The target is an XRE-family helix-turn-helix transcriptional regulator from Microbacteriaceae, possibly a single domain of it.

Target sequence: MSEKDRLMDDASQATASTRPERLWRHLVGEQLRGIRTERGETLRDVAARAAVSPQYLSEIERGHKEPSSEILAALGESLDTTLLDLTNGVADRLRSATASRGEFTLAA

Starting nanobody, numbered sequentially along the chain: QVQLQESGGGLVQAGGSLRLSCAASGGDISKYRIAWFRQAPGKAREFAAGILSSSDLTDYEDSVKGRFTISRDNAKNTMYLQMNSLKPEDTAVYYCAAMPFLGFGGGPGGNGEMYWGKGTQVTVSS

Modelled complex:
Amino acid sequence: MSEKDRLMDDASQATASTRPERLWRHLVGEQLRGIRTERGETLRDVAARAAVSPQYLSEIERGHKEPSSEILAALGESLDTTLLDLTNGVADRLRSATASRGEFTLAA
Amino acid sequence: QVQLQESGGGLVQAGGSLRLSCAASGGDISKYRIAWFRQAPGKAREFAAGILSSSDLTDYEDSVKGRFTISRDNAKNTMYLQMNSLKPEDTAVYYCAAMPFLGFGGGPGGNGEMYWGKGTQVTVSS
Repeated sequence: MSEKDRLMDDASQATASTRPERLWRHLVGEQLRGIRTERGETLRDVAARAAVSPQYLSEIERGHKEPSSEILAALGESLDTTLLDLTNGVADRLRSATASRGEFTLAA
Repeated sequence: QVQLQESGGGLVQAGGSLRLSCAASGGDISKYRIAWFRQAPGKAREFAAGILSSSDLTDYEDSVKGRFTISRDNAKNTMYLQMNSLKPEDTAVYYCAAMPFLGFGGGPGGNGEMYWGKGTQVTVSS
């Protein structure tokens, strides 16, 4: 079995949901883009404050690049967000998917 | 508060090289993210090169990759932009900038946290 086939097999064996769980970089990218667009800011302005190119920020937002912790902190500062808010946003995306499937798991 | 002063600009023929310097005072540049921006006539100021962290991870605008190299010398409190294989479209005023390492929740996301030099003209003749 080729390495590609093994990796595809691993992806197909993701959780019992209707789709595999998304990689962290994709969720983080979506959250960063969401914050930026909610603020009405351009890639150029956000990237400038973080000392990265707009192209690199675009790749991060689309989940094509994994930012280091330092780059992520620079982007968080530029977007005036906290690590807690960023990680809560990621967790909310996962909770929303879980809640849709198991809406009867509410605590009494 | 850090103050920045660029030098090293001038007139150069296409294919030539220049090295820009940015001397800092009133602050230690090792505690900052640092970058070079440029503004061509009639255009917005654009990112050219940056040092993204204390580990000296760098990033470049696509049109300058492989030709420009950003660096810093913390002992001299100075950052540099080595510009090789210059093209007429590189003609611009070049600005150095410094942004503190504040991180998540550390400060506003506005331009008020960026410290700018006054700029130095680079003119590349064809």

All structures and binding outcomes here are computational estimates, and none has been measured.

The first mutant is R33L+F104V, with the starting nanobody as the reference. Binder Arg33 in CDR1 only grazes target Ala50, Ala51 and Ala74, while Phe104 in CDR3 lies against target Leu72, Ala73, Gly76, Thr81, Thr82, Leu83 and Leu86. Binding-wise, the variant is predicted to be severely impaired. It cannot be placed reliably on the target, and the effects of losing the charge and losing the ring cannot be separated.

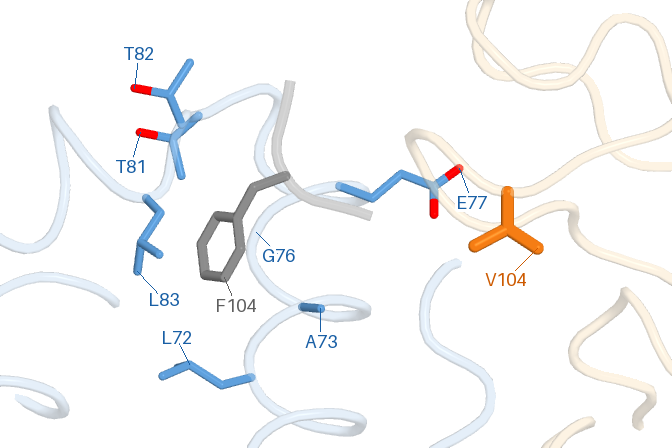
F104V overlaid on the reference pose near target Leu72, Ala73 and Leu83, with the old side chain gray, the new one orange and target residues blue. In every panel, a dashed line is a polar contact in that particular model; the discussion ignores those that don't recur across predictions.

M99I+F104Y changes two CDR3 residues: Met99, which brushes target Arg49 and Ala51, and Phe104, on its largely nonpolar patch. The pair is predicted to make the nanobody bind better and becomes the reference. Ile99 packs against target Arg49, while Tyr104 holds no lasting contact. Binder Asp59 gains packing with target Val52, and binder Met114 with target Ala48. The contacts of Phe104 thus appear dispensable here, although neither mutation can be credited alone.

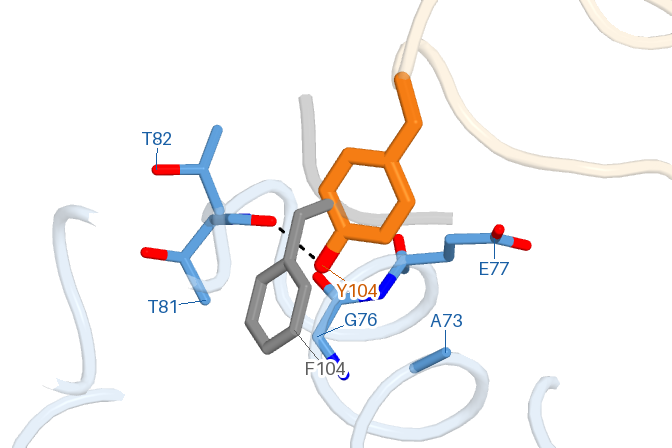
F104Y, with the old binder overlaid on the new pose, near target Ala73, Glu77 and Thr81.

I99Q puts a polar amide where binder Ile99 rests against target Arg49. Predicted binding under I99Q is impaired. Gln99 hydrogen-bonds to the backbone of that arginine, and the pose shifts. Binder Arg33 trades its packing with target Ala74 and salt bridge to Glu77 for a bond to the target's Ala50 backbone, and binder Leu57 leaves target Ile71. New packing at target Ser53 and Tyr56 apparently does not repay these losses.

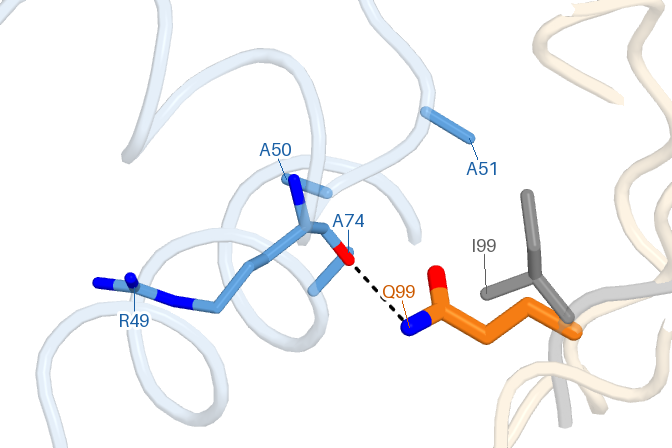
I99Q, with the old binder overlaid on the new pose, near target Arg49, Ala50 and Ala51.

D59E lengthens an acid in CDR2. Binder Asp59 packs against target Val52 and Tyr56 and hydrogen-bonds to both the backbone and side chain of target Ser53. The computed binding verdict for D59E: much worsened. Glu59 keeps the packing and the side-chain bond but loses the backbone bond. Since the charge is the same, the extra methylene probably spoils a precise fit.

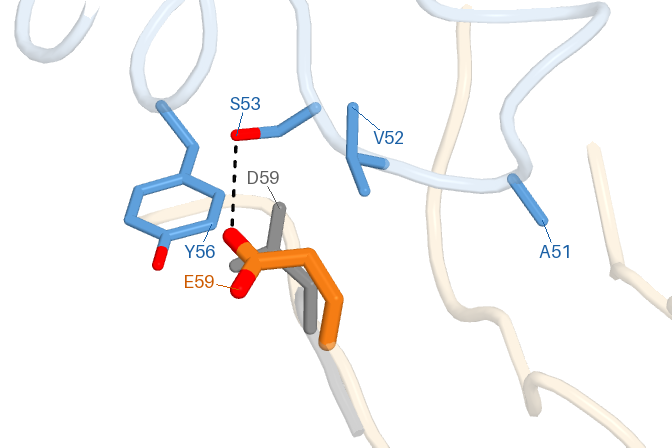
D59E beside target Val52, Ser53 and Tyr56.

L52I moves the branch point of Leu52 in CDR2, which contacts target Val52 and Ile71. In this screen, L52I is predicted to strengthen binding, and it joins M99I+F104Y in the reference. Ile52 keeps both contacts and adds target Ala51, while binder Ser53 now meets target Glu70. Branching nearer the backbone seems to fit this hydrophobic surface more closely.

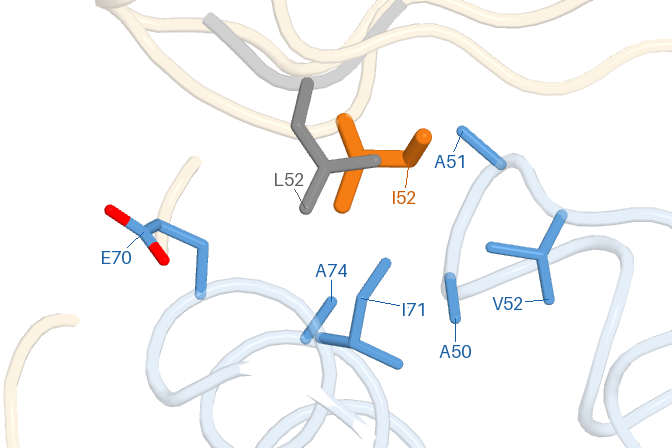
L52I among target Ala51, Val52, Glu70 and Ile71.

G50D+N111E introduces two acids. Gly50 in CDR2 just reaches target Ala51, and Asn111 in CDR3 has no stable partner on the target. The takeaway is that predicted binding deteriorates sharply. No dependable pose emerges. Binder Asp50 may crowd a charge against a nonpolar surface, but a contribution from N111E cannot be excluded.

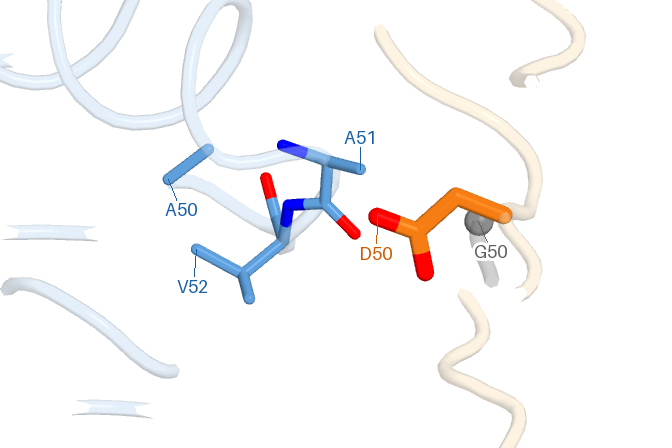
G50D overlaid on the reference pose near target Ala50, Ala51 and Val52.

N111I makes binder Asn111, which lacks a lasting target contact, hydrophobic. Binding-wise, the modelled variant is essentially unchanged, and the reference stays. Ile111 finds no steady partner either, which probably explains why the extra hydrophobic surface earns nothing.

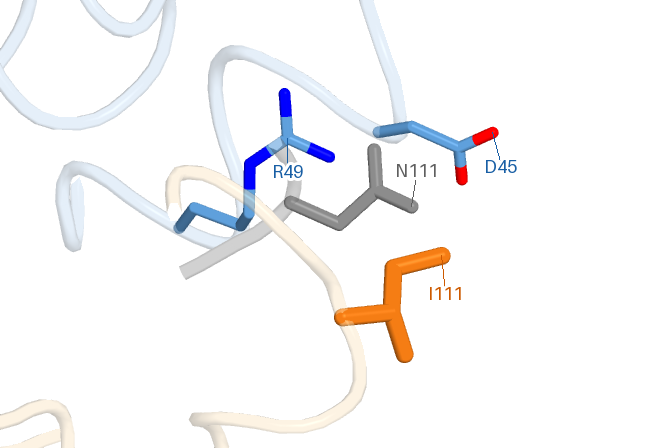
N111I, with the old binder overlaid on the new pose, near target Asp45 and Arg49.

R33Y+D59E replaces binder Arg33, which packs against target Ala74 and forms a salt bridge with Glu77, along with binder Asp59, the partner of target Ser53. The pair is predicted to make the nanobody bind far worse. The pose is too uncertain for contacts to be read. D59E is already very damaging alone, so this says little about tyrosine at position 33.

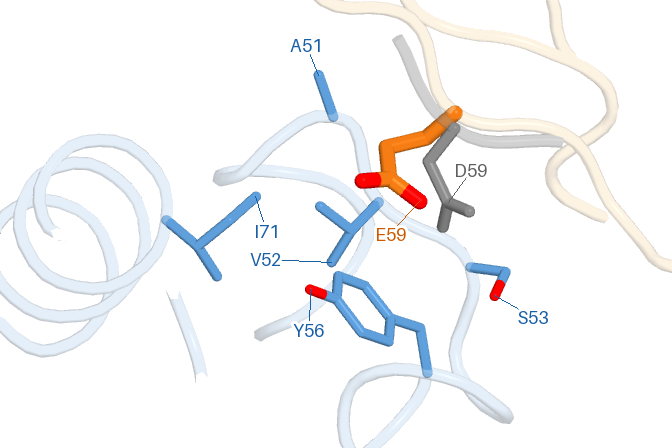
D59E overlaid on the reference pose near target Val52, Ser53 and Tyr56.

G112Y adds a large ring at Gly112 in CDR3, which only skims target Arg49. Predicted binding under G112Y is preserved, and the mutation is not kept. Tyr112 packs against target Arg49, Glu77 and Ser78 and hydrogen-bonds to the backbones of the last two. Binder Arg33 also gains target Ala50. These added contacts do not explain the flat result; a cost of replacing a flexible glycine might offset them.

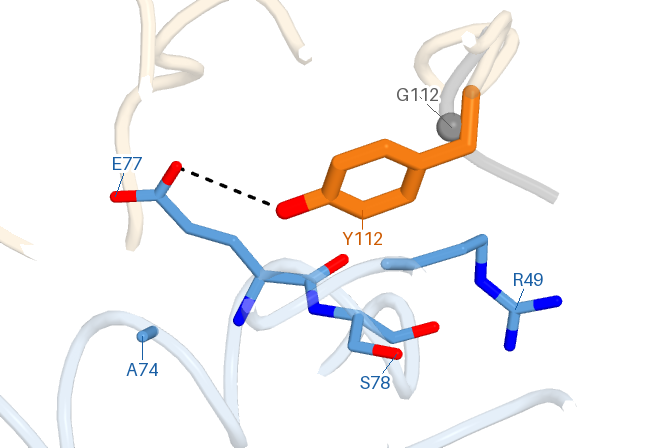
G112Y beside target Arg49, Glu77 and Ser78.

G103R+G110L replaces two CDR3 glycines. Gly103 lightly touches target Glu77, and Gly110 grazes target Arg39 and Ser78. The computed binding verdict: steady, with no change of reference. Neither new side chain settles on the target. Placing an arginine near an acid is evidently not enough to secure a salt bridge.

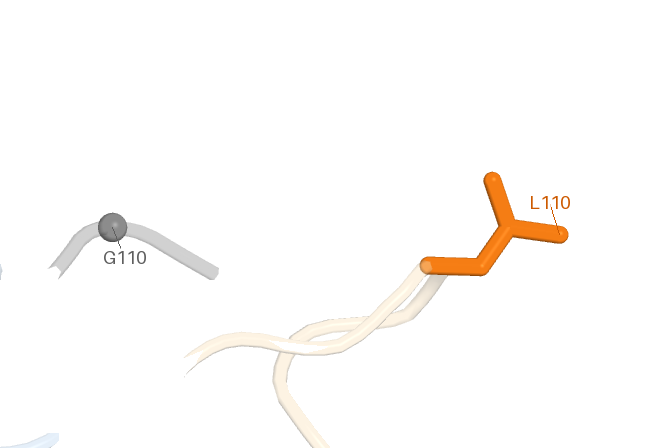
G110L, with the old binder overlaid on the new pose and no target residue close enough to draw.

D59G removes the side chain with which binder Asp59 engages target Val52, Ser53 and Tyr56. In this screen, D59G is predicted to weaken binding greatly. Gly59 retains no stable target contact. Losing the hydrogen bonds and packing together is the likely cause.

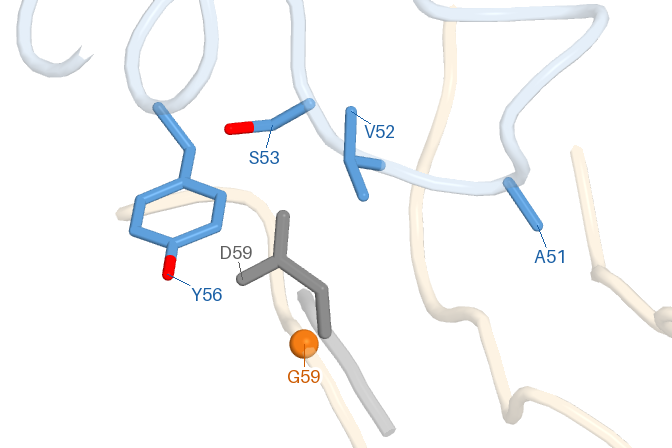
D59G beside target Val52, Ser53 and Tyr56.

I34W+G112A enlarges Ile34 in CDR1 and Gly112 in CDR3, which make glancing contact with target Ala51 and Arg49, respectively. The takeaway is that predicted binding holds steady, and neither mutation is kept. Both new residues remain in marginal contact, suggesting that their added bulk lies mostly outside the interface.

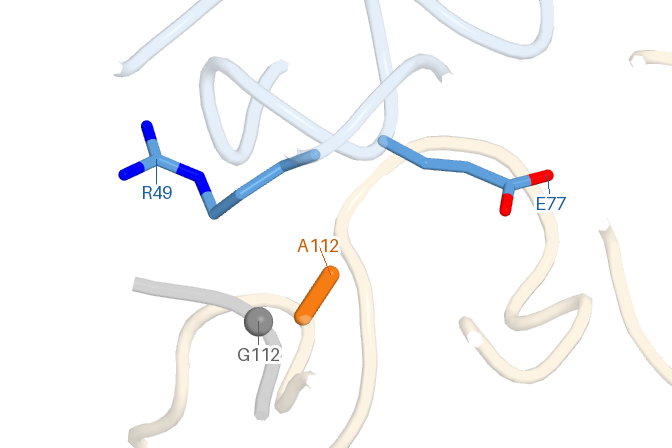
G112A near target Arg49 and Glu77.

D59Y puts an aromatic ring in place of the binder carboxylate that bonds to target Ser53, beside Val52 and Tyr56. Binding-wise, the variant is predicted to be heavily impaired. It has no trustworthy pose. Tyrosine presumably cannot reproduce the short-range hydrogen bonding of aspartate.

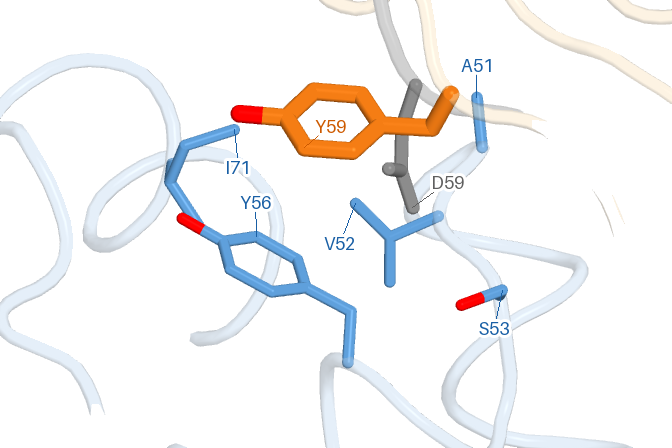
D59Y near target Val52, Ser53, Tyr56 and Ile71.

I99L+N111I alters binder Ile99, which leans on target Arg49, and the unengaged binder Asn111. The pair is expected to make the nanobody bind much worse. Both new residues pack against target Arg49, and binder Arg33 adds target Ala50 and Ala51, so the contacts do not account for the drop. Because N111I alone is neutral, suspicion falls on the shape of leucine at position 99 or on the combination.

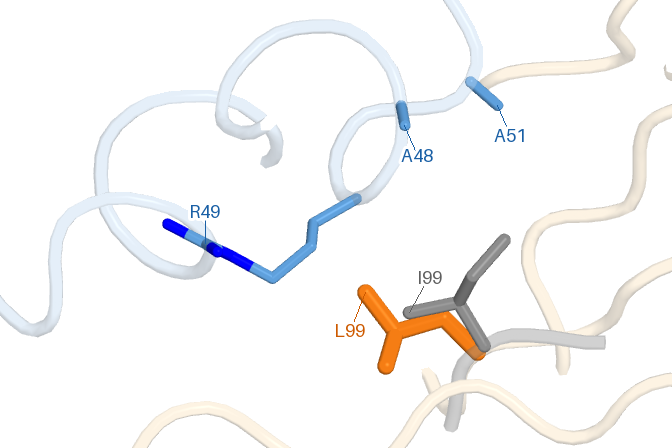
I99L beside target Ala48, Arg49 and Ala51.

I52W+S53Y places two aromatics side by side in CDR2. Binder Ile52 sits against target Ala51, Val52 and Ile71, and binder Ser53 against target Glu70. Predicted binding under this pair is strongly impaired. Trp52 keeps target Val52 and Ile71 and bonds to the target's Ala50 backbone, but gives up Ala51. Tyr53 stays on target Glu70, while binder Leu57 loses target Ile71. The combined bulk probably disturbs the seating of the loop.

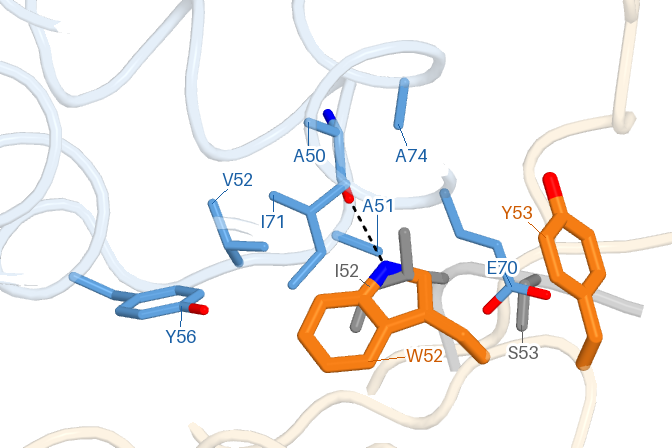
I52W+S53Y among target Ala50, Ala51, Val52, Glu70 and Ile71.

D59Y+L102M changes binder Asp59, bonded to target Ser53, and Leu102 in CDR3, which packs against target Glu77 and hydrogen-bonds to it through its own backbone. The computed binding verdict: greatly worsened. Tyr59 contacts target Val52, Tyr56 and Ile71 without hydrogen bonds, and Met102 keeps only the packing. Binder Ile52 loses target Ala51 and Val52, and binder Ser53 loses target Glu70. D59Y could suffice for the drop, leaving the effect of L102M unresolved.

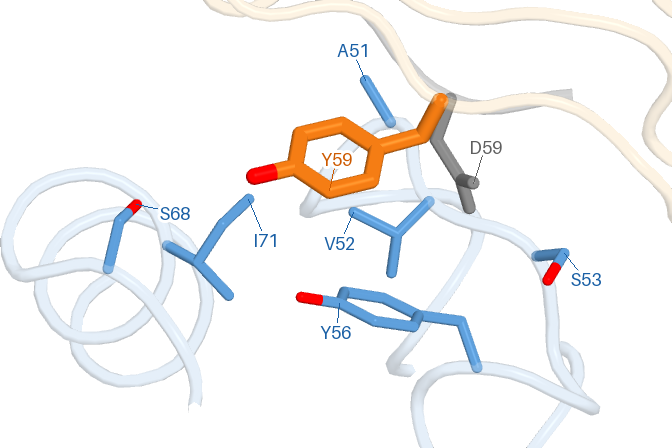
D59Y beside target Val52, Ser53, Tyr56 and Ile71.

I34V+G103P trims binder Ile34 and stiffens the backbone at binder Gly103, which brush target Ala51 and Glu77, respectively. In this screen, the pair is predicted to leave binding about the same, and the reference stays. Val34 still grazes target Ala51, and Pro103 has no persistent contact. Both positions seem peripheral.

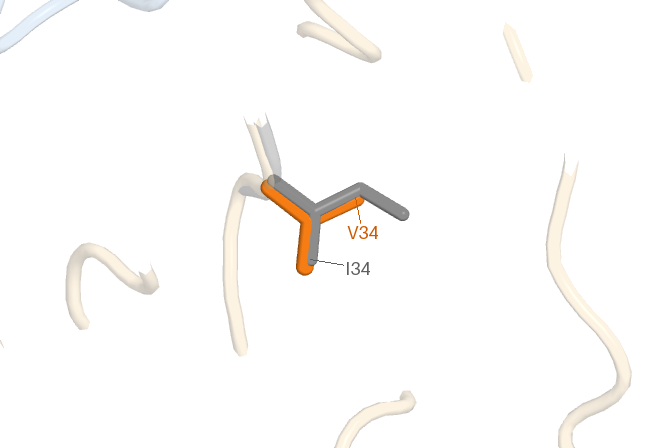
I34V, with no target residue close enough to draw.

R33L+L57F replaces binder Arg33, which meets target Ala74 and pairs with Glu77, and Leu57 in CDR2, which rests on target Ile71. The takeaway is that predicted binding deteriorates steeply. No reliable placement is found. Loss of the salt bridge is a plausible cause, but the larger ring at position 57 may also interfere.

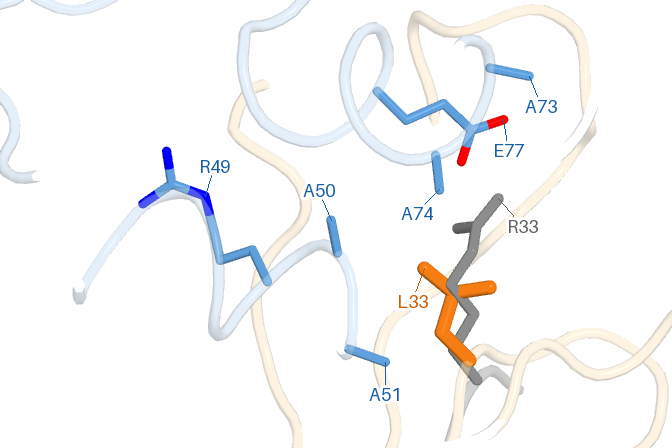
R33L near target Ala50, Ala74 and Glu77.

G103P alone constrains CDR3 where Gly103 skims target Glu77. Binding-wise, the modelled variant is about unchanged and is not kept. Pro103 makes the same faint contact. Together with the other mutants at this position, this suggests that the loop does not need glycine here.

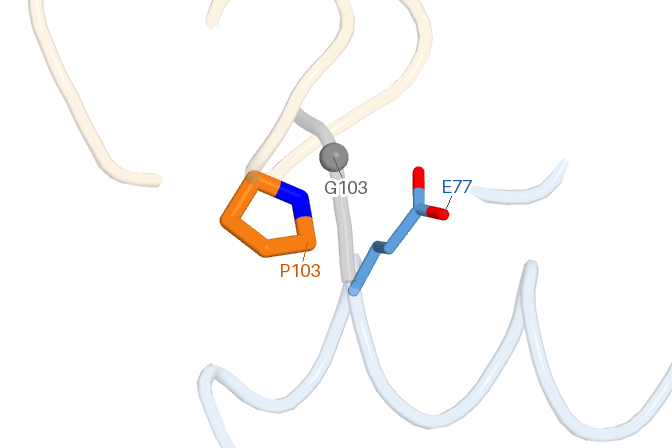
G103P beside target Glu77.

The best design overall carries L52I+M99I+F104Y. It is predicted to bind far better than the starting nanobody, and its interface is modelled with confidence.

Final sequence: QVQLQESGGGLVQAGGSLRLSCAASGGDISKYRIAWFRQAPGKAREFAAGIISSSDLTDYEDSVKGRFTISRDNAKNTMYLQMNSLKPEDTAVYYCAAIPFLGYGGGPGGNGEMYWGKGTQVTVSS

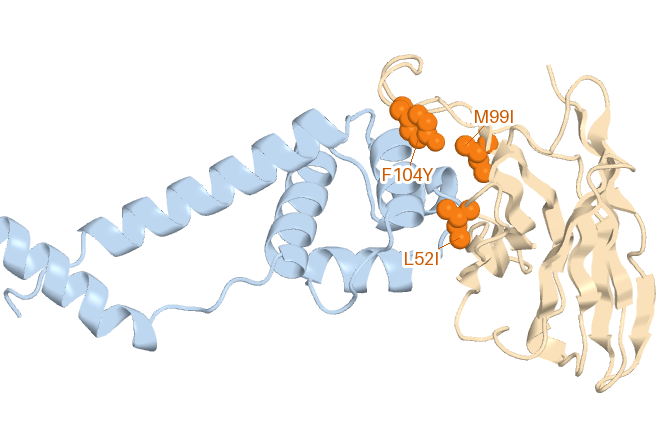
The final complex, with the target pale blue, the binder pale orange and the side chains changed by L52I+M99I+F104Y as orange spheres.

The predictions favor a binder that covers the target's stretch from Ala48 to Tyr56 and the helix bearing Ile71, Ala74 and Glu77. The clearest preference is for aspartate at binder position 59, bonding to both the backbone and side chain of target Ser53. Glutamate, glycine and tyrosine each fare far worse. Isoleucine is favored over leucine at binder position 52, against target Ala51, Val52 and Ile71. It is also favored at binder position 99, against target Arg49, where it beats glutamine and probably leucine.

Binder Arg33 appears worth keeping opposite target Glu77, although it is only ever replaced alongside another mutation. The same caution applies to binder Leu57 on target Ile71 and binder Leu102 on target Glu77. Other modelled contacts remain untested: binder Phe37, Phe47 and Met114 pack along the target between Ala48 and Ser53, the backbone of binder Arg45 bonds to target Arg44, and binder Glu61 bonds to target Gln55.

The predictions argue against replacing binder Asp59 and, less certainly, against paired aromatics at binder positions 52 and 53 or an acid at 50. Binder positions 34, 103, 110, 111 and 112 tolerate some substitutions without predicted gain, even when new contacts form. Close-fitting side chains at the center of this interface are favored over extra bulk at its edge.